# Fitting a nanobody to a YgiT-type zinc finger protein

How does a binder cover greasy side chains while satisfying the charges beside them? That was the problem posed by this site on a YgiT-type zinc finger domain-containing protein from Lentisphaerota, where valines and leucines share a surface with acidic and basic residues.

Target sequence: MICDNCGKNRAFKRKMTHSYGKGKNLVLIENIPVIDCPDCGEQVLTSDTLKEIENIRKGGDKQLKQRFIPVAQFA

Starting nanobody: EVQLQESGGGLVQAGGSLRLSCAASGRTFIIGQVGWFRQAPGKEREFVAEINWDIGLKYYADSVKGRFTISRDNAKNTVYLQMNSLKPEDTAVYYCAAEDDYDIDTTYWGQGTQVTVSS

In silico complex, binder last:
């Protein structure tokens, strides 16, 4: 697809996993759809994806899958 | 606390380019998202672009897609907004904002930098 930044027709959709927030606000979001351009390095979210991420982070749905993650702390 | 300082604003003719910088200092490790907002006289502040501090995922307002590019240099604690193909409608005070990842309701704002695009 056409990259909005560099104009080349090499951008593609892919999925990413990324954590948002820190401490008690930490949430892991898997399978985030991203538009990735290999030529200029842009990785861009659509507005629908951004809205979905914001809703997830605001705690609007109690159906989030829970995992336990070991936490190490330096002094 | 985090302090943000914008720079790079100025006067430019339509079709021209400017690059804004937003330098962060203080407890910068708490920053999650950094974005640019703008406010024209008599209008409400509007979103322009944002970038995730850690991994560089970006989002742009429709009005600036293909003309503006947000980027970051984490070694310098700085976020940039490259503004190309500027229009008189882009005239505004541009503000940098950073989200506190430990307190999602807390946002740090810079003082703003004026961008004026003449026809």
């Amino acid at each position: 697809m056409i990259c909005d930044n560099c104009g080349k027709n090499r951008a593609f959709k892919r999925k990413m996993t990324h954590s948002y927030g820190k401490g008690k606000n930490l949430v892991l979001i898997e399978n985030i759809p991203v538009i990735d351009c290999p030529d200029c390095g842009e990785q861009v979210l659509t507005s629908d994806t951004l809205k979905e991420i914001e809703n997830i982070r605001k705690g609007g749905d109690k159906q989030l899958k829970q995992r336990f993650i070991p936490v190490a702390q330096f002094a | 606390e985090v302090q943000l300082q914008e720079s790079g604003g100025g006067l430019v003719q339509a079709g021209g380019s400017l690059r804004l910088s937003c330098a962060a200092s203080g407890r910068t490790f708490i920053i999650g998202q950094v974005g640019w907002f703008r406010q024209a006289p008599g209008k409400e502040r509007e979103f322009v672009a944002e970038i995730n501090w850690d991994i560089g995922l970006k989002y742009y307002a429709d009005s600036v897609k293909g003309r503006f590019t947000i980027s970051r240099d984490n070694a310098k604690n700085t976020v940039y907004l490259q503004m190309n193909s500027l229009k008189p409608e882009d005239t505004a005070v541009y503000y940098c904002a950073a989200e506190d990842d430990y307190d999602i309701d807390t946002t740090y704002w810079g003082q703003g930098t004026q961008v004026t695009v003449s026809s």

Every binding effect here was judged from predicted structures, so neither contacts nor outcomes were measured. Numbering runs sequentially along each chain rather than following an antibody scheme.

Initially, the nanobody's CDR2 lay along the target strand spanning Glu42 to Leu45. CDR1 and CDR3 met the target loop around Lys22, and CDR3 also reached Arg57 on a target helix. Each round mutated the baseline, the best nanobody up to that point, and was compared with it.

## Round 1: p.Asp101Trp

With p.Asp101Trp in CDR3, computed binding went down. Aspartate had formed salt bridges with target Lys22 and Arg57, which a bulky, neutral indole cannot make. The variant could not be placed reliably and was dropped.

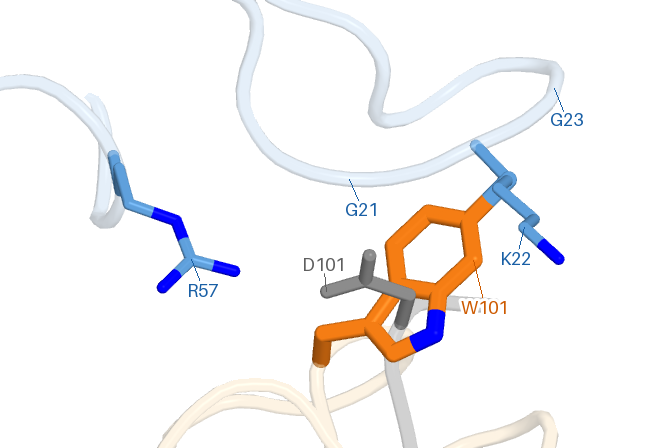
The p.Asp101Trp site, with the old side chain gray, the new one orange, and target Gly21, Lys22, Gly23 and Arg57 blue. Each close-up shows one of several predicted models, with close polar atoms joined by dashes; the text follows the consensus of the predictions, so the two can differ.

## Round 2: p.Leu57Asn

The CDR2 mutation p.Leu57Asn lowered computed binding, so leucine stayed. It had rested against target Met16, Val34 and Gln43. Asparagine's contacts were uncertain, but a polar amide probably suited this largely greasy patch poorly.

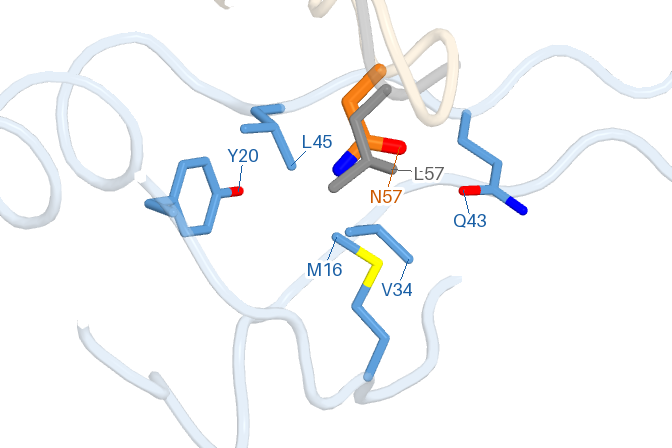
The p.Leu57Asn site with target Met16, Val34 and Gln43.

## Round 3: p.Ile31Trp, p.Tyr59Phe, p.Asp101His

Combining p.Ile31Trp, p.Tyr59Phe and p.Asp101His, one per CDR, sent computed binding down. Ile31 had made a backbone hydrogen bond to target Lys22, while Tyr59 lay against target Thr46, Ser47 and Leu50. The discarded variant had no dependable pose, and the added bulk, missing hydroxyl and lost charge could not be judged separately.

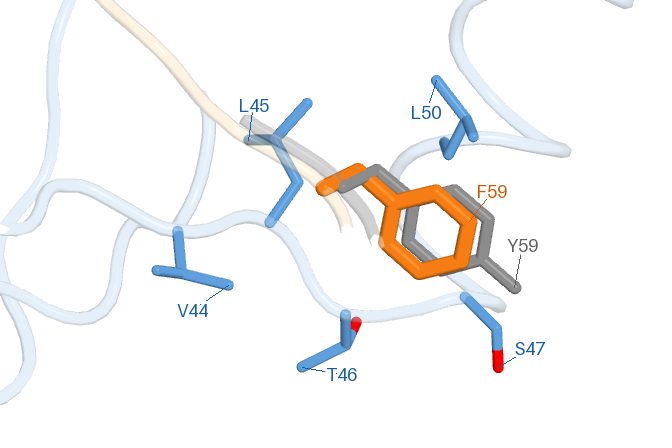
The p.Tyr59Phe site with target Thr46, Ser47 and Leu50.

## Round 4: p.Asp101Asn

After p.Asp101Asn, computed binding fell and the baseline stood. Asparagine keeps roughly aspartate's shape without its charge. Although its position was unresolved, the result suggested that the salt bridges to target Lys22 and Arg57 mattered.

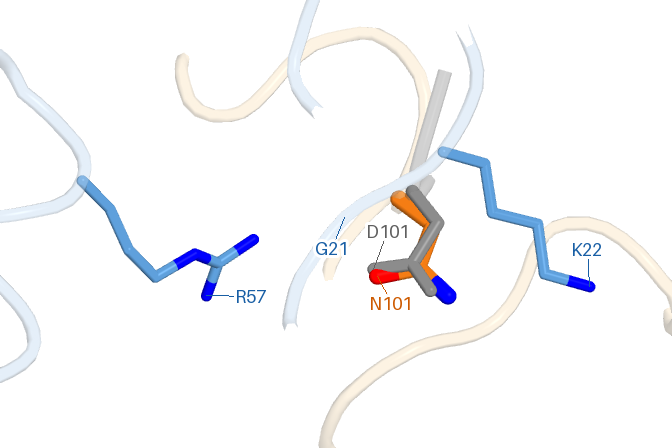
The p.Asp101Asn site with target Gly21, Lys22 and Arg57.

## Round 5: p.Phe29Asp

In CDR1, p.Phe29Asp raised computed binding and entered the baseline. Both residues made a backbone hydrogen bond to target Lys22, while binder Leu57 lost contact with target Met16. These contacts did not explain the gain, though longer-range attraction to the lysine-bearing loop may have helped.

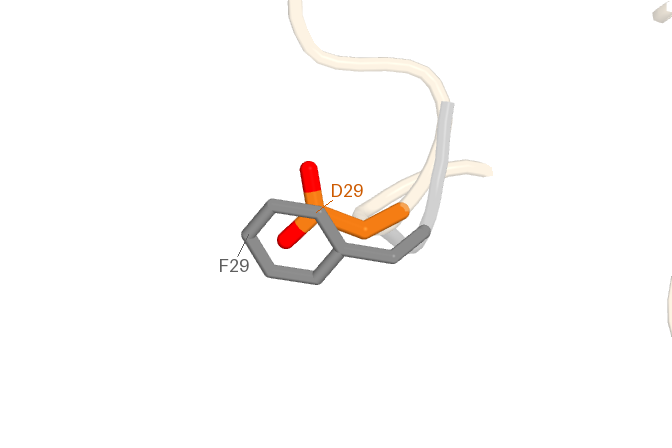
The p.Phe29Asp site, with no target residue near enough to draw.

## Round 6: p.Ile31Glu

Nearby, p.Ile31Glu brought computed binding down and was set aside. Isoleucine's hydrogen bond to target Lys22 involved backbone, and glutamate's contacts could not be established, leaving the cause unclear. Negative charge was evidently not favored everywhere in CDR1.

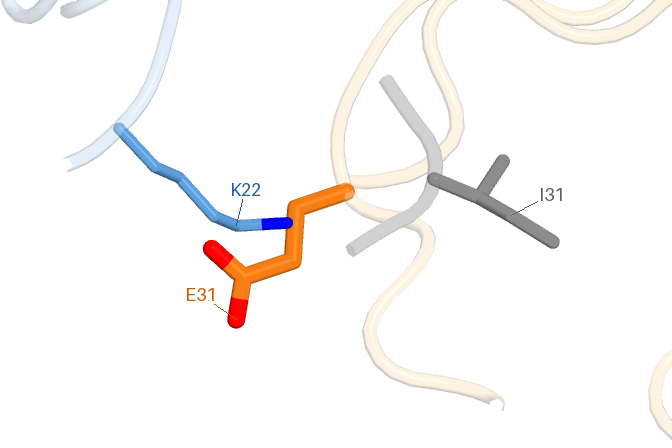
The p.Ile31Glu variant laid onto the earlier pose, beside target Lys22.

## Round 7: p.Asp54Glu, p.Lys58Ile, p.Tyr59Arg

Together, p.Asp54Glu, p.Lys58Ile and p.Tyr59Arg in CDR2 drove computed binding far down. Binder Asp54 had formed a salt bridge with target Lys22, and binder Lys58 with target Glu42. Lengthening the acid, removing the lysine's charge or replacing the tyrosine ring could each have hurt. No trustworthy pose emerged, and none of the mutations was kept.

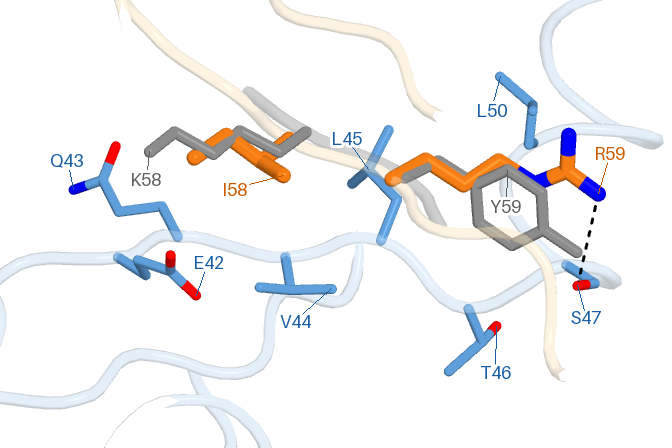
The p.Tyr59Arg and p.Lys58Ile sites with target Glu42 through Ser47 and Leu50.

## Round 8: p.Asp54Asn

With p.Asp54Asn, computed binding went up, giving a new baseline. The salt bridge to target Lys22 gave way to a glancing contact, which did not explain the gain. Perhaps this acid was dispensable, with binder Asp101 already pairing with that lysine.

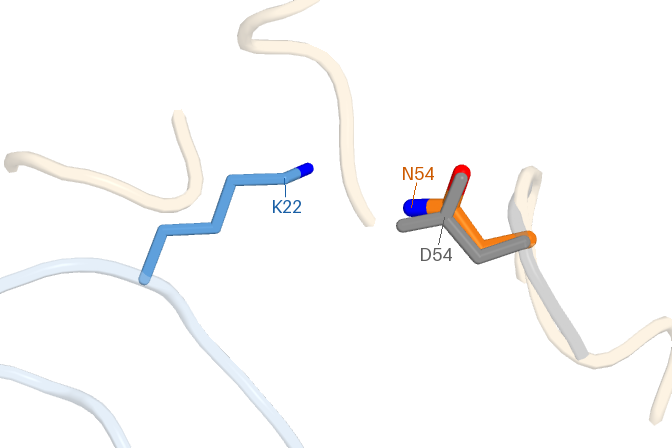
The p.Asp54Asn site with target Lys22.

## Round 9: p.Ile104Leu

The CDR3 mutation p.Ile104Leu lifted computed binding and was kept. Isoleucine had touched target Arg57 and Lys58, whereas leucine met target Asn25 and Arg57. Binder Asp101 also gained a backbone hydrogen bond to that asparagine, so moving the side-chain branch may have helped the loop settle.

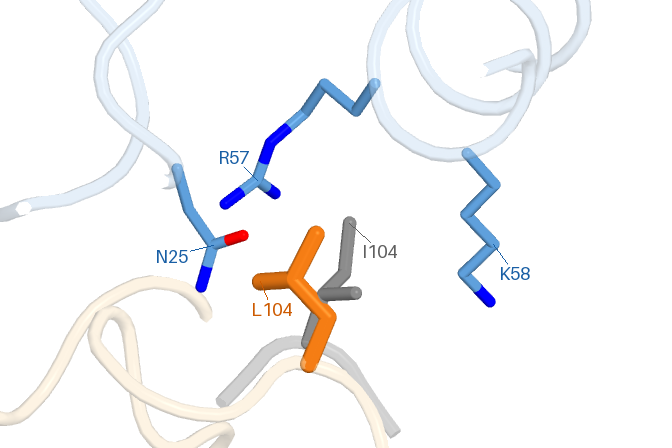
The p.Ile104Leu site with target Asn25, Arg57 and Lys58.

## Round 10: p.Asp101Ala

Following p.Asp101Ala, computed binding dropped sharply, and aspartate stayed. Alanine preserved the packing against target Gly21 and Lys22 and the backbone bond to the latter, but lost both salt bridges and the bond to target Asn25. Binder Ile31 also lost its bond to target Lys22. Fitting against the loop was apparently insufficient without the carboxylate.

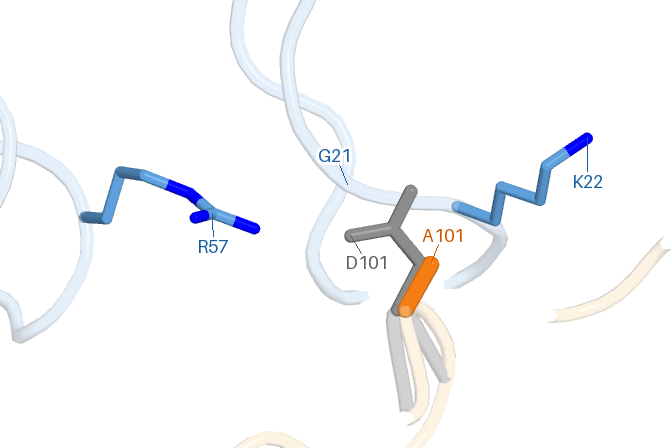
The p.Asp101Ala site with target Gly21, Lys22 and Arg57.

## Round 11: p.Ile31Leu, p.Leu57Arg, p.Tyr102Trp

The trio p.Ile31Leu, p.Leu57Arg and p.Tyr102Trp cut computed binding steeply and was rejected. Leu57 had nestled against target Val34, Gln43 and Leu45, and Tyr102 against target Lys22 and Gly23. Putting arginine's charge among hydrocarbons was a plausible cost, but the pose was uncertain and no mutation was isolated.

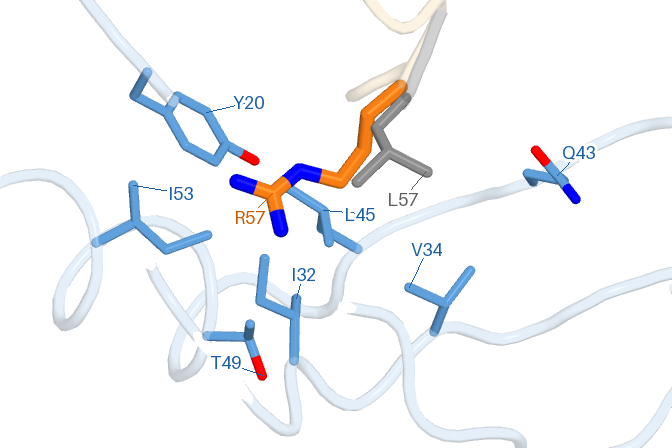
The p.Leu57Arg site laid onto the earlier pose, near target Val34, Gln43 and Leu45.

## Round 12: p.Ile55Tyr, p.Tyr59Leu, p.Tyr102Asp

When p.Ile55Tyr, p.Tyr59Leu and p.Tyr102Asp came together, computed binding went far down, leaving the baseline intact. Ile55 had leaned on target His18 and Tyr20. Crowding there, or losing either interface tyrosine, might have contributed, though the new contacts could not be resolved.

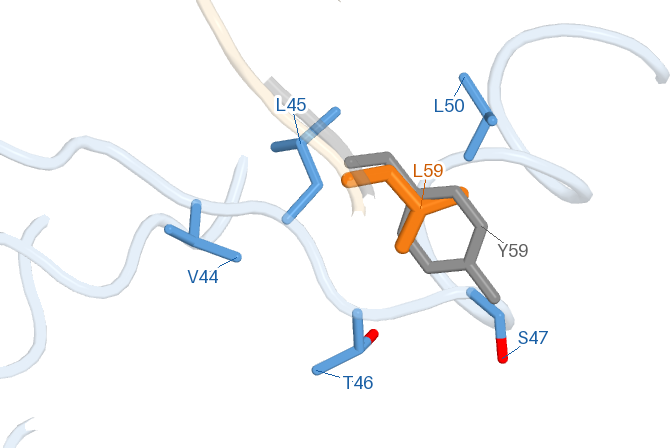
The p.Tyr59Leu site with target Thr46, Ser47 and Leu50.

## Round 13: p.Ile30Val, p.Gln33Ile, p.Ile55Asn

Combining p.Ile30Val and p.Gln33Ile in CDR1 with p.Ile55Asn in CDR2 sent computed binding up, and all three were carried forward. Positions 30 and 33 only grazed the target before and after. Asn55 kept the contact with target His18 but not Tyr20, and binder Leu57 now reached that histidine too. The gain may have reflected repacking, but belonged to the set as a whole.

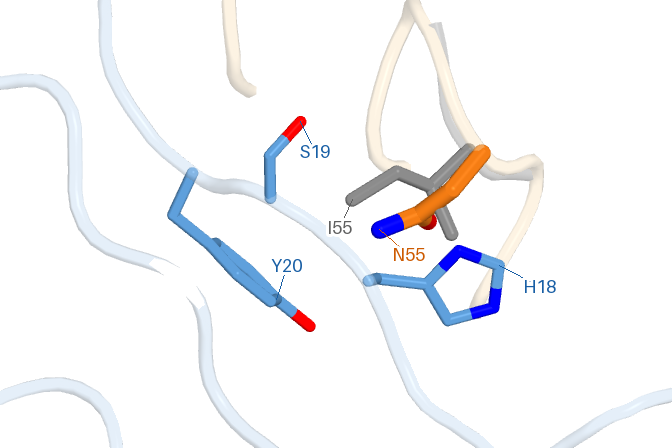
The p.Ile55Asn site with target His18, Ser19 and Tyr20.

## Round 14: p.Lys58Val, p.Tyr59Asn, p.Tyr102Trp

With p.Lys58Val, p.Tyr59Asn and p.Tyr102Trp, computed binding plunged, and the baseline held. Valine could not reproduce the salt bridge to target Glu42, asparagine lacked a ring to set against target Leu50, and tryptophan enlarged a loop-contacting residue. Any of these might explain why no convincing pose emerged.

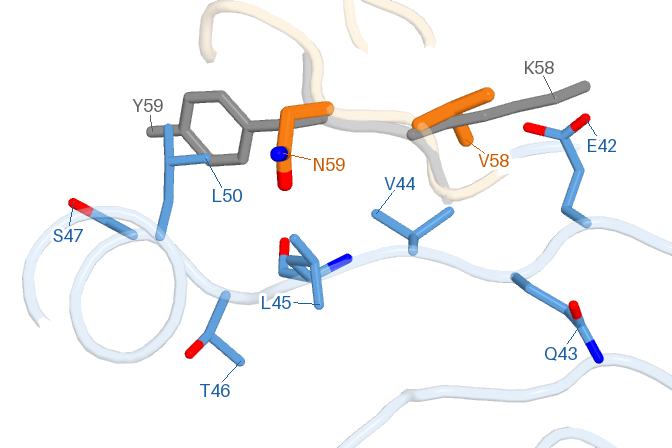
The p.Tyr59Asn and p.Lys58Val sites laid onto the earlier pose, with target Glu42 through Ser47 and Leu50.

## Round 15: p.Asn54Ser

After p.Asn54Ser, computed binding was essentially unchanged, so asparagine remained. It had only brushed target Lys22, and serine made no lasting contact, suggesting that neither contributed much directly.

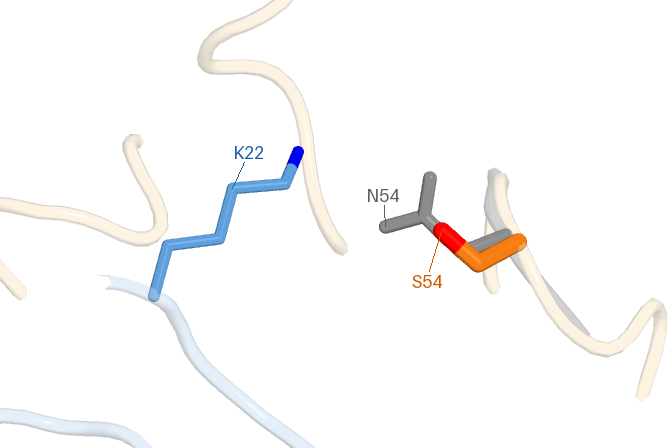
The p.Asn54Ser site with target Lys22.

## Round 16: p.Tyr59Asp

On its own, p.Tyr59Asp pushed computed binding far down and was discarded. Tyrosine had covered target Thr46, Ser47 and Leu50. Aspartate could not be placed with certainty, but a short, charged side chain was probably a poor substitute for that broad packing surface.

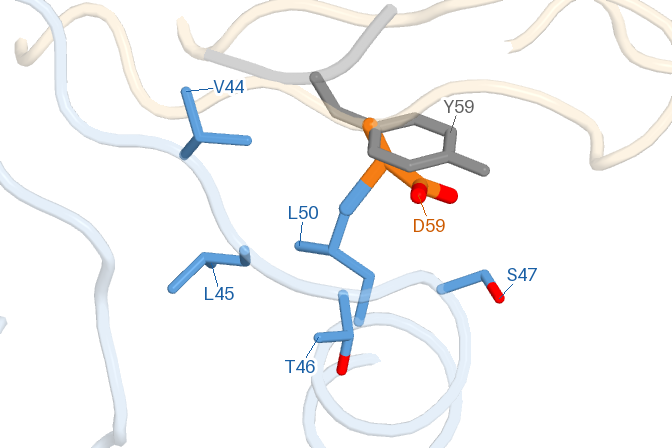
The p.Tyr59Asp site with target Thr46, Ser47 and Leu50.

## Round 17: p.Tyr59Val, p.Asp101Pro, p.Leu104Ile

Under p.Tyr59Val, p.Asp101Pro and p.Leu104Ile, computed binding fell steeply, and none was retained. Val59 touched target Leu45 and Leu50 but missed Thr46 and Ser47. Pro101 kept the backbone bond to target Lys22 while losing the salt bridge to target Arg57 and the bond to target Asn25. Position 104 shifted from that asparagine to target Arg57 and Lys58, and binder Ile33 reached target Tyr20. The new packing apparently failed to offset the losses.

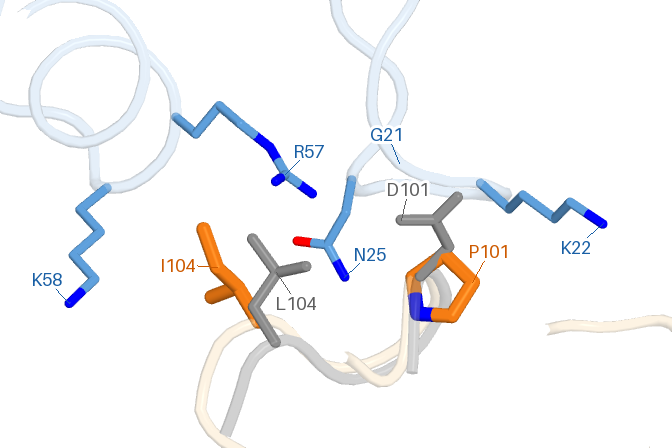
The p.Asp101Pro and p.Leu104Ile sites with target Lys22, Asn25, Arg57 and Lys58.

## Round 18: p.Leu104Ile

Alone, p.Leu104Ile left computed binding about level, and leucine stayed. Contact again moved from target Asn25 to target Arg57 and Lys58. This pointed to the other mutations as the source of round 17's drop, and suggested that leucine's earlier advantage depended on its surroundings.

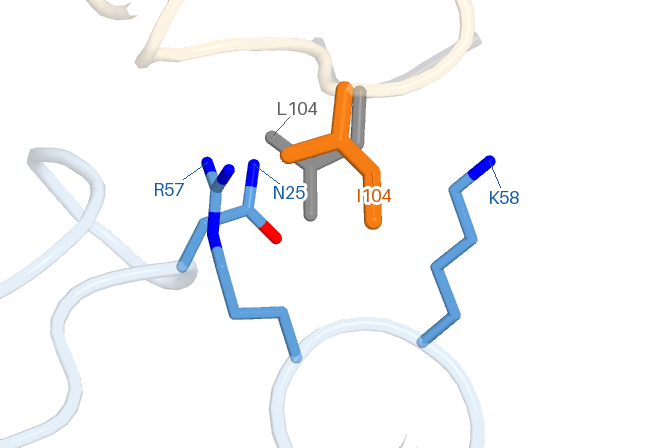
The p.Leu104Ile site with target Asn25, Arg57 and Lys58.

## What this target wants from a binder

The best design came from round 13, with computed binding far above the start and a confidently predicted interface. It carried p.Phe29Asp, p.Ile30Val, p.Gln33Ile, p.Asp54Asn, p.Ile55Asn and p.Ile104Leu.

Final nanobody: EVQLQESGGGLVQAGGSLRLSCAASGRTDVIGIVGWFRQAPGKEREFVAEINWNNGLKYYADSVKGRFTISRDNAKNTVYLQMNSLKPEDTAVYYCAAEDDYDLDTTYWGQGTQVTVSS

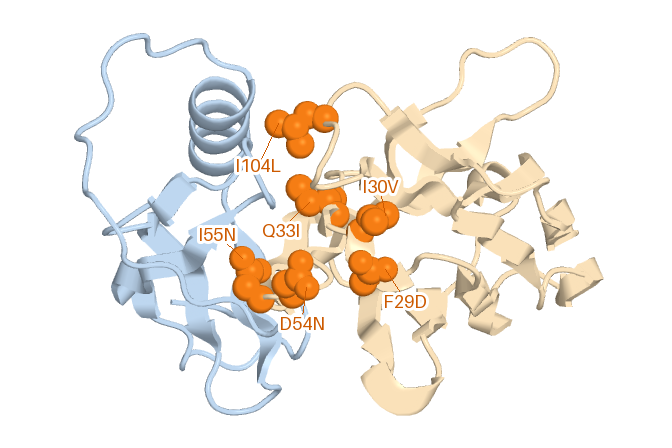
The final complex, with the target pale blue, the binder pale orange and side chains differing from the start as orange spheres.

The predictions favored preserving the central contacts. In CDR2, that meant hydrophobic Leu57 against target Val34 and Leu45, and Tyr59's ring against target Thr46, Ser47 and Leu50. Between them, binder Lys58 paired its backbone with target Gln43 and Leu45 and its charge with target Glu42, although it was never mutated alone. Framework Tyr60 and Thr69 added hydrogen bonds to target Glu42 and Asn5, respectively. In CDR3, acidic Glu99 and Asp101 engaged target Arg57, while Asp101 and Tyr102 held the target's Lys22 loop.

Predicted gains came around those contacts, from aspartate at binder position 29, a small neutral polar residue at 54, leucine at 104 (later matched by isoleucine), and the joint change at 30, 33 and 55. The predictions argued against removing the binder's carboxylate at 101, putting a polar amide at 57, or placing an acid at 31 or 59.